# Side-chain changes in a minibinder against Mucin-6

The target was human Mucin-6 (MUC6).

Target sequence: GHCSLEGGSFVTTFDARPYRFHGTCTYILLQSPQLPEDGALMAVYDKSGVSHSETSLVAVVYLSRQDKIVISQDEVVTNNGEAKWLPYKTRNITVFRQTSTHLQMATSFGLELVVQLRPIFQAYVTVGPQFRGQTRGLCGNFNGDTTDDFTTSMGIAEGTASLFVDSWRAGNCPAALERETDPCS

Starting binder sequence: SEEEKIKEIREEVKKLIYESKKLLEEAQKAGDLGAVRMLLNAITLLGEALKTGDPEKISEALLKLSRALIEVAEKRGDPEAVELLLEAQELLRKALKTGDPELIKEAIKLIKEAAELLG

Computed backbone of the complex, before any changes:
């Protein structure tokens, strides 16, 4: 299964459903029981230009109980806040430079992430067949059916991307801080 | 009678899922990535277990939810909630060994009380 995060906040799900959104938060990209230690892959978006409505990917985060691996557009890779030289290995994860413009995170649990650093920061997520029907987040549910890929964190299938994406917020929403406080409830 | 006990457990699990979703929303607003990660996993598993009606799967999902709530409680420094959740986990492990649905019901009560302390 393949999920892509491309310029202008474009996403294509594991079931090949394309969509675009505008947001400046950290979002759950992929979560699955196949990820050890309650792991989750997250995507961080921020403003990308002079237009208030344009946003782009600025970092990808893999978070588990043991690791917080951040690959950011400044080309620095960290784990638990400490910068790491590449190639970088843990027991289950290897991060290495694939080419002069691409980094790869390979895992023993069937998740692969390729990050294009230049000319535009983009990410490509690949999961093995064991993930079929067992994913949640911005990459969809990987069940072969595009009609329910916009399933929110509350389990509601939406027809549009906006409510679906907003439901997968994990936080760090700077644009919300700029708008004086509308209470979220 | 056994069918009735399982039906009662399923109703209480539905209420617990609702309360846990409120805590998830709070974690999302706070940007607590760890809490969001763990609560999403636990709520998903519990919803799936609920569809089956299988007490063993419900108990396993409740153990996962208790683990998620312990992490939240420890970050907030709420030892009373932690104690309730540890007791609930002990009851759930015993329920898995004995097959006694009353232990599941008791564990759910403790988890709900802990969730109220954290909400």

All structures and outcomes described here were computed rather than measured.

## Q28L+K29L+R67Y

Predicted affinity fell sharply when the starting binder received Q28L+K29L+R67Y. On binder helix 1, Q28 had hydrogen-bonded to the backbone of target S167 and R169, while K29 had no consistent partner. Binder R67, on helix 3, had sat near the like-charged target R65. The variant could not be placed reliably on the target, so its contacts offered no explanation. The starting design remained the baseline.

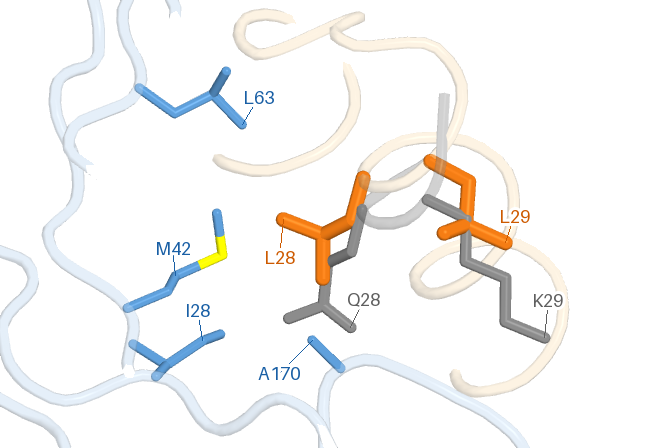
Q28L and K29L near target I28, M42, L63 and A170, with the old binder overlaid on the new pose, old side chains in gray, new ones in orange and target residues in blue. Each close-up shows one of several predicted models, with close polar atoms joined by dashes; some don't hold up in repeat predictions, and the text doesn't count them.

## Q28L

Q28L alone also caused a large decrease in predicted affinity. Again no reliable binding mode emerged. A leucine side chain cannot donate hydrogen bonds, which suggested that position 28 needed a polar group to engage the target backbone around R169. The change was dropped.

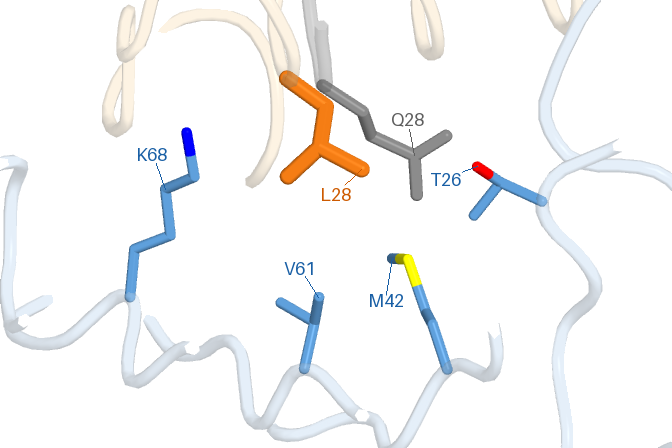
Q28L with target T26, M42, V61 and K68, the old binder superimposed on the new pose.

## K29Y+R37I

With K29Y+R37I, predicted affinity decreased. Binder R37, on helix 2, had lain along target D38, G39, A40, L63 and S64 and hydrogen-bonded to the backbone of E37 and D38. Isoleucine kept the main-chain bond to target Q31 and packed in much the same area, but lost the bonds to E37 and D38. The salt bridge from binder K64 to target D38 also disappeared.

Binder Y29 gained a hydrogen bond to the backbone of target T181 and rested against P183, apparently too little to compensate. Neither change was kept.

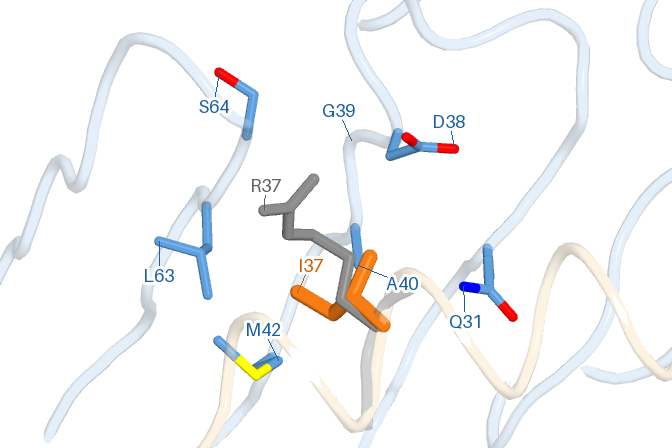
R37I among target Q31, D38, A40, M42 and L63.

## K21T+Q28K+G47L

The combination K21T+Q28K+G47L increased predicted affinity and became the baseline. Binder G47, on helix 2, had made no lasting contact, whereas leucine packed against target M154. Binder K21 had leaned on that methionine, and the shorter threonine only grazed it. Binder K28 preserved the hydrogen bond to the backbone of target R169, gave up the one to S167 and added a main-chain bond with N172.

Leucine suits a methionine neighbour and favors a helix more than glycine does, so it was a plausible contributor, although no variant separated these changes.

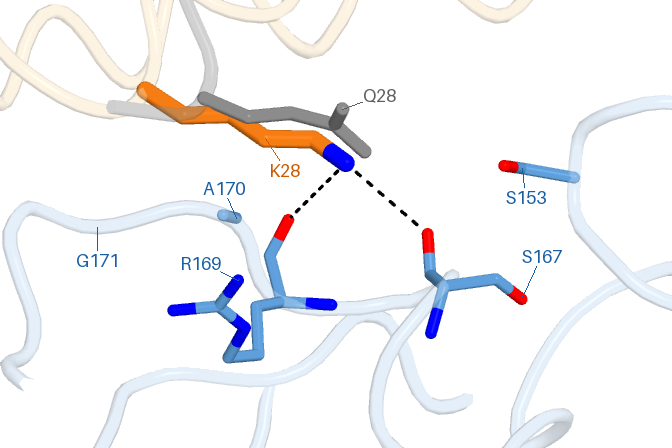
Q28K beside target S153, S167, R169, A170 and G171.

## L40R

L40R lowered predicted affinity steeply and was discarded. Binder L40, in the middle of helix 2, had packed against I28 on a target strand. With arginine there, the model found no dependable arrangement for the complex. The likely cost was burying a charge against a hydrophobic surface.

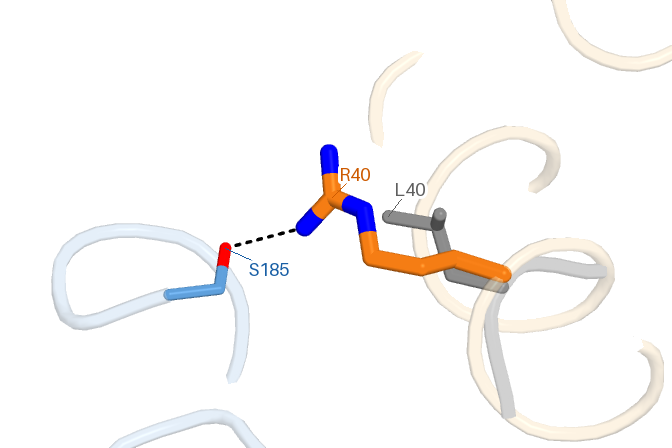
L40R and target S185, with the old binder laid over the new pose.

## T21I+L40Y

Predicted affinity was essentially unchanged by T21I+L40Y. Binder I21 packed more fully against target M154 than threonine had. Binder Y40 retained target I28, reached S153 and W168, and hydrogen-bonded to the backbone of S167 and R169. A salt bridge also formed between binder E48 and target R136.

Losses elsewhere may have cancelled these gains: binder L33 left target M42, and binder K28 and R37 lost their bonds to target N172 and E37, respectively. The baseline stood.

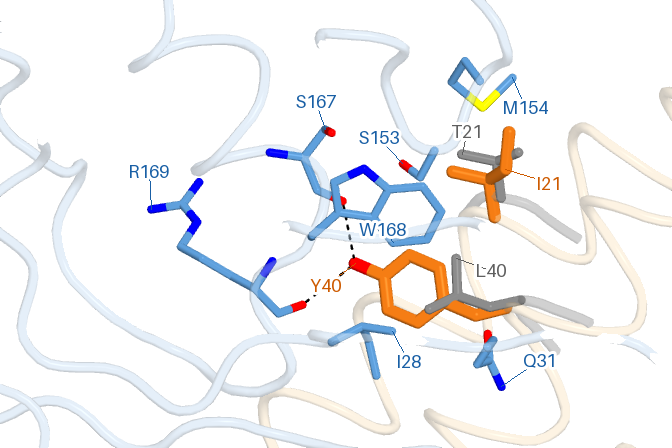
T21I+L40Y with target I28, S153, M154, S167, W168 and R169.

## I17Y

I17Y left predicted affinity about where it was. On binder helix 1, isoleucine had only brushed target M154, and the larger tyrosine packed against it. Meanwhile target D38 gained contact with binder M38 but lost its packing with R37 and its hydrogen bond with N41. Extra bulk beside target M154 seemed to bring no net benefit, and I17 was retained.

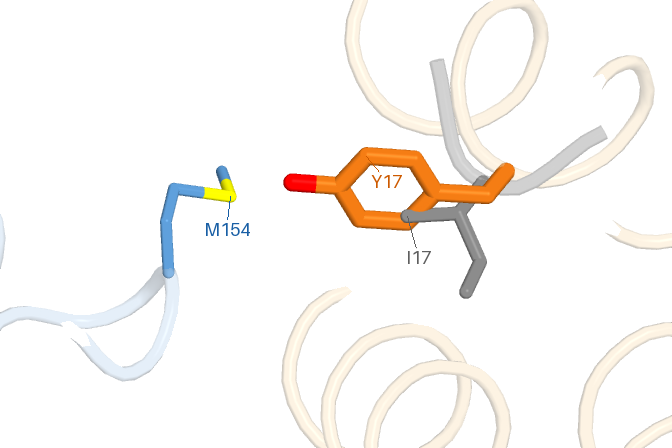
I17Y next to target M154.

## L40F+R67E

Predicted affinity rose with L40F+R67E, and both changes were carried forward. Where binder L40 had touched target I28, phenylalanine spread across I28, S153, W168 and R169, as a broad nonpolar ring can. On binder helix 3, E67 replaced the like-charge pairing with target R65 by a salt bridge, although it sat near the acidic target D38. Better packing, better charge matching or both could have accounted for the gain.

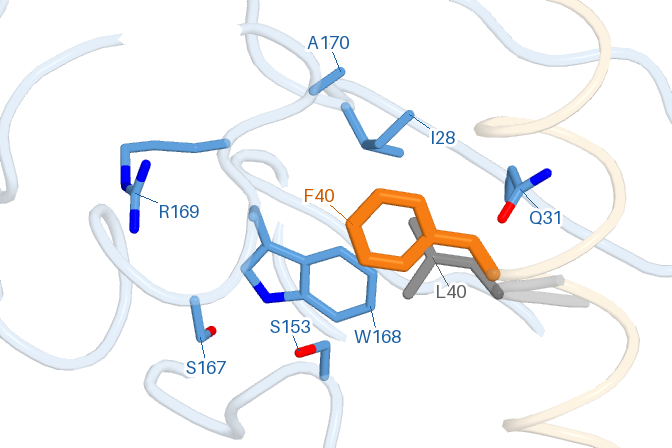
L40F facing target I28, S153, W168 and R169.

## K28Q+E67R

K28Q+E67R produced a large drop in predicted affinity, so the baseline was kept. The binder adopted a different pose. Its K28 had bonded to the backbone of target R169 and lain along R169, A170 and G171, whereas Q28 bonded to target R20. Binder R67 lost glutamate's salt bridge to target R65 and found no stable partner.

Losing both attachments may have let the binder shift. However, the starting design had held its site with these same residues, so the contacts explained the result only partly.

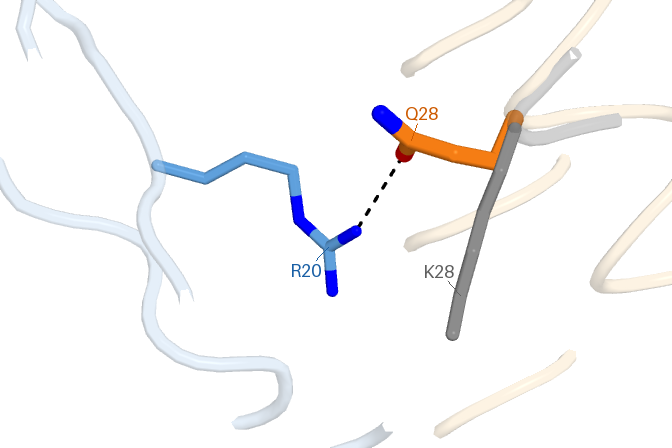
K28Q and target R20, with the old binder aligned onto the new pose.

## R37F+F40Y

After R37F+F40Y, predicted affinity decreased greatly, and the pair was set aside. The modelled complex was too uncertain to interpret. Phenylalanine could not have supplied the side-chain hydrogen bonds from binder R37 to the backbone of target E37 and D38, while tyrosine added a hydroxyl to the ring that had covered target I28 and W168. Since Y40 had been tolerated alongside T21I, R37F was the likelier cause.

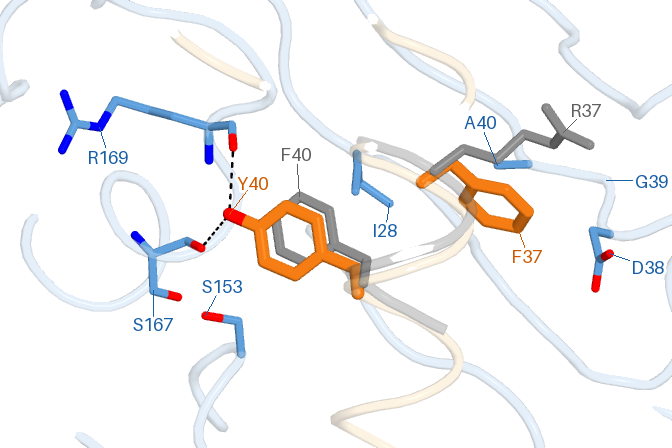
R37F+F40Y near target I28, D38, G39, A40, S153 and R169.

## G34Q+T44A

G34Q+T44A raised predicted affinity and gave a new baseline. Binder G34, on helix 2, had scarcely reached target L63. Glutamine packed against that leucine and hydrogen-bonded to the backbone of target S64, using both its aliphatic stem and its polar tip. Binder A44 touched target R136 as threonine had, suggesting that a small side chain sufficed there. The new glutamine contacts may have helped, as may the greater helix preference of both new residues.

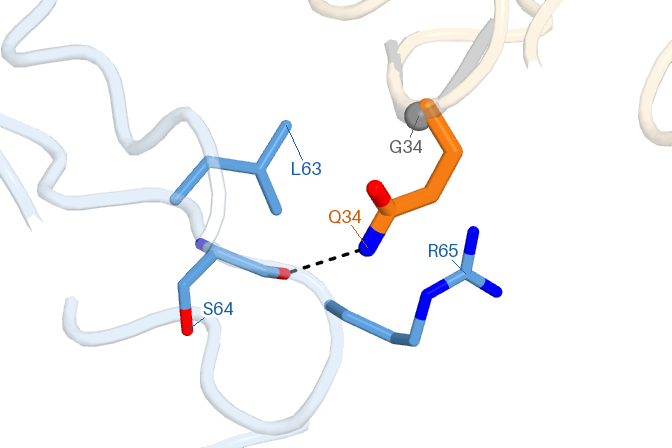
G34Q alongside target L63, S64 and R65.

## Q34E+F40L

A large decrease in predicted affinity followed Q34E+F40L, and neither change was adopted. Binder E34 still touched target L63 but lost the bond to S64, consistent with a carboxylate having no hydrogen to donate. Binder L40 kept only target I28 from the patch that phenylalanine had covered, and binder K28 lost its packing along target R169 to G171. The penalty could not be assigned to either change alone.

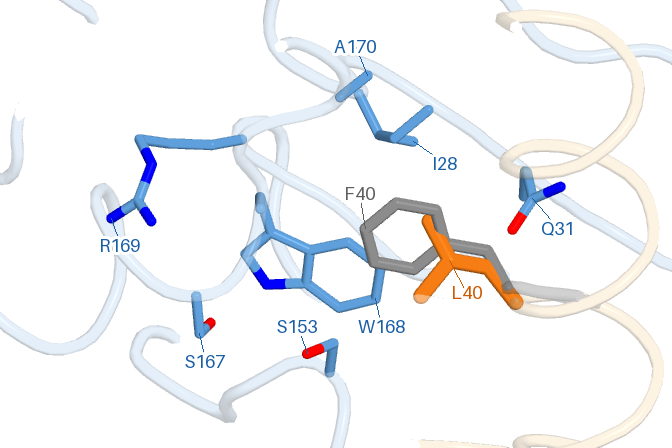
F40L opposite target I28, S153, W168, R169 and A170.

## V36Y

V36Y cut predicted affinity severely. Binder V36, on helix 2, had rested against target A170, and the tyrosine variant had no trustworthy placement. The ring was probably too large for a position so close to the target loop. Valine stayed.

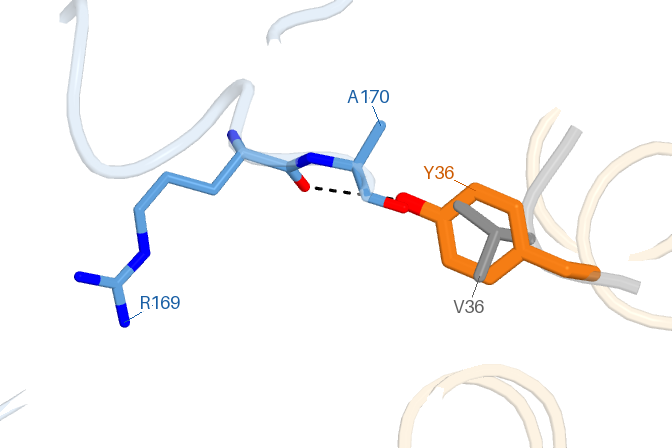
V36Y beside target R169 and A170.

## R37F+N41H

With R37F+N41H, predicted affinity fell far below the baseline. Binder F37 packed against target Q31, D38, G39, A40 and M42 but made none of arginine's hydrogen bonds. Binder H41 kept asparagine's bond to target D38 and lost the one to R136. Every variant replacing R37 had fared worse, suggesting that packing could not substitute for its polar contacts, though each also carried another change. This pair was rejected too.

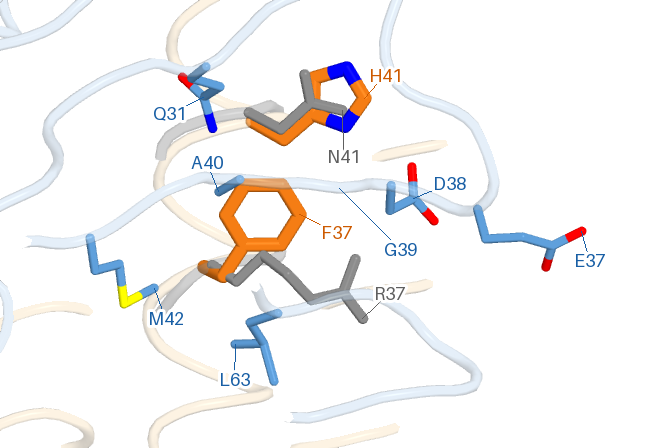
R37F+N41H among target Q31, E37, D38, G39, A40 and M42.

## The final design

The best design carried K21T+Q28K+G34Q+L40F+T44A+G47L+R67E. Its predicted affinity was far above that of the start, and its interface was modelled with confidence.

Final sequence: SEEEKIKEIREEVKKLIYESTKLLEEAKKAGDLQAVRMLFNAIALLLEALKTGDPEKISEALLKLSEALIEVAEKRGDPEAVELLLEAQELLRKALKTGDPELIKEAIKLIKEAAELLG

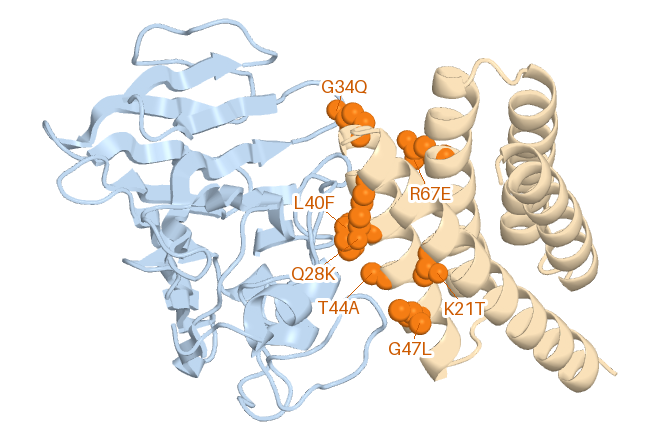
The whole final complex, with the target in pale blue, the binder in pale orange and side chains that differ from the start as orange spheres.

## What Mucin-6 wanted from a binder

The predictions favored an interface carried by binder helix 2, with an uncharged ring such as F40 over target I28 and W168, a compact V36 against target A170, and L47 on target M154. Around this packing they favored hydrogen-bond donors facing the target's loop backbones: binder K28 to R169, Q34 to S64, and R37 to E37 and D38. On helix 3, binder K64 and E67 complemented the charges of target D38 and R65.

They disfavored leucine at binder position 28, arginine at 40 and a bulky ring at 36. On the less direct evidence of combined changes, they also disfavored hydrophobic replacements for R37 and an acid at 34. Larger side chains at 17 or 21 brought no evident predicted gain.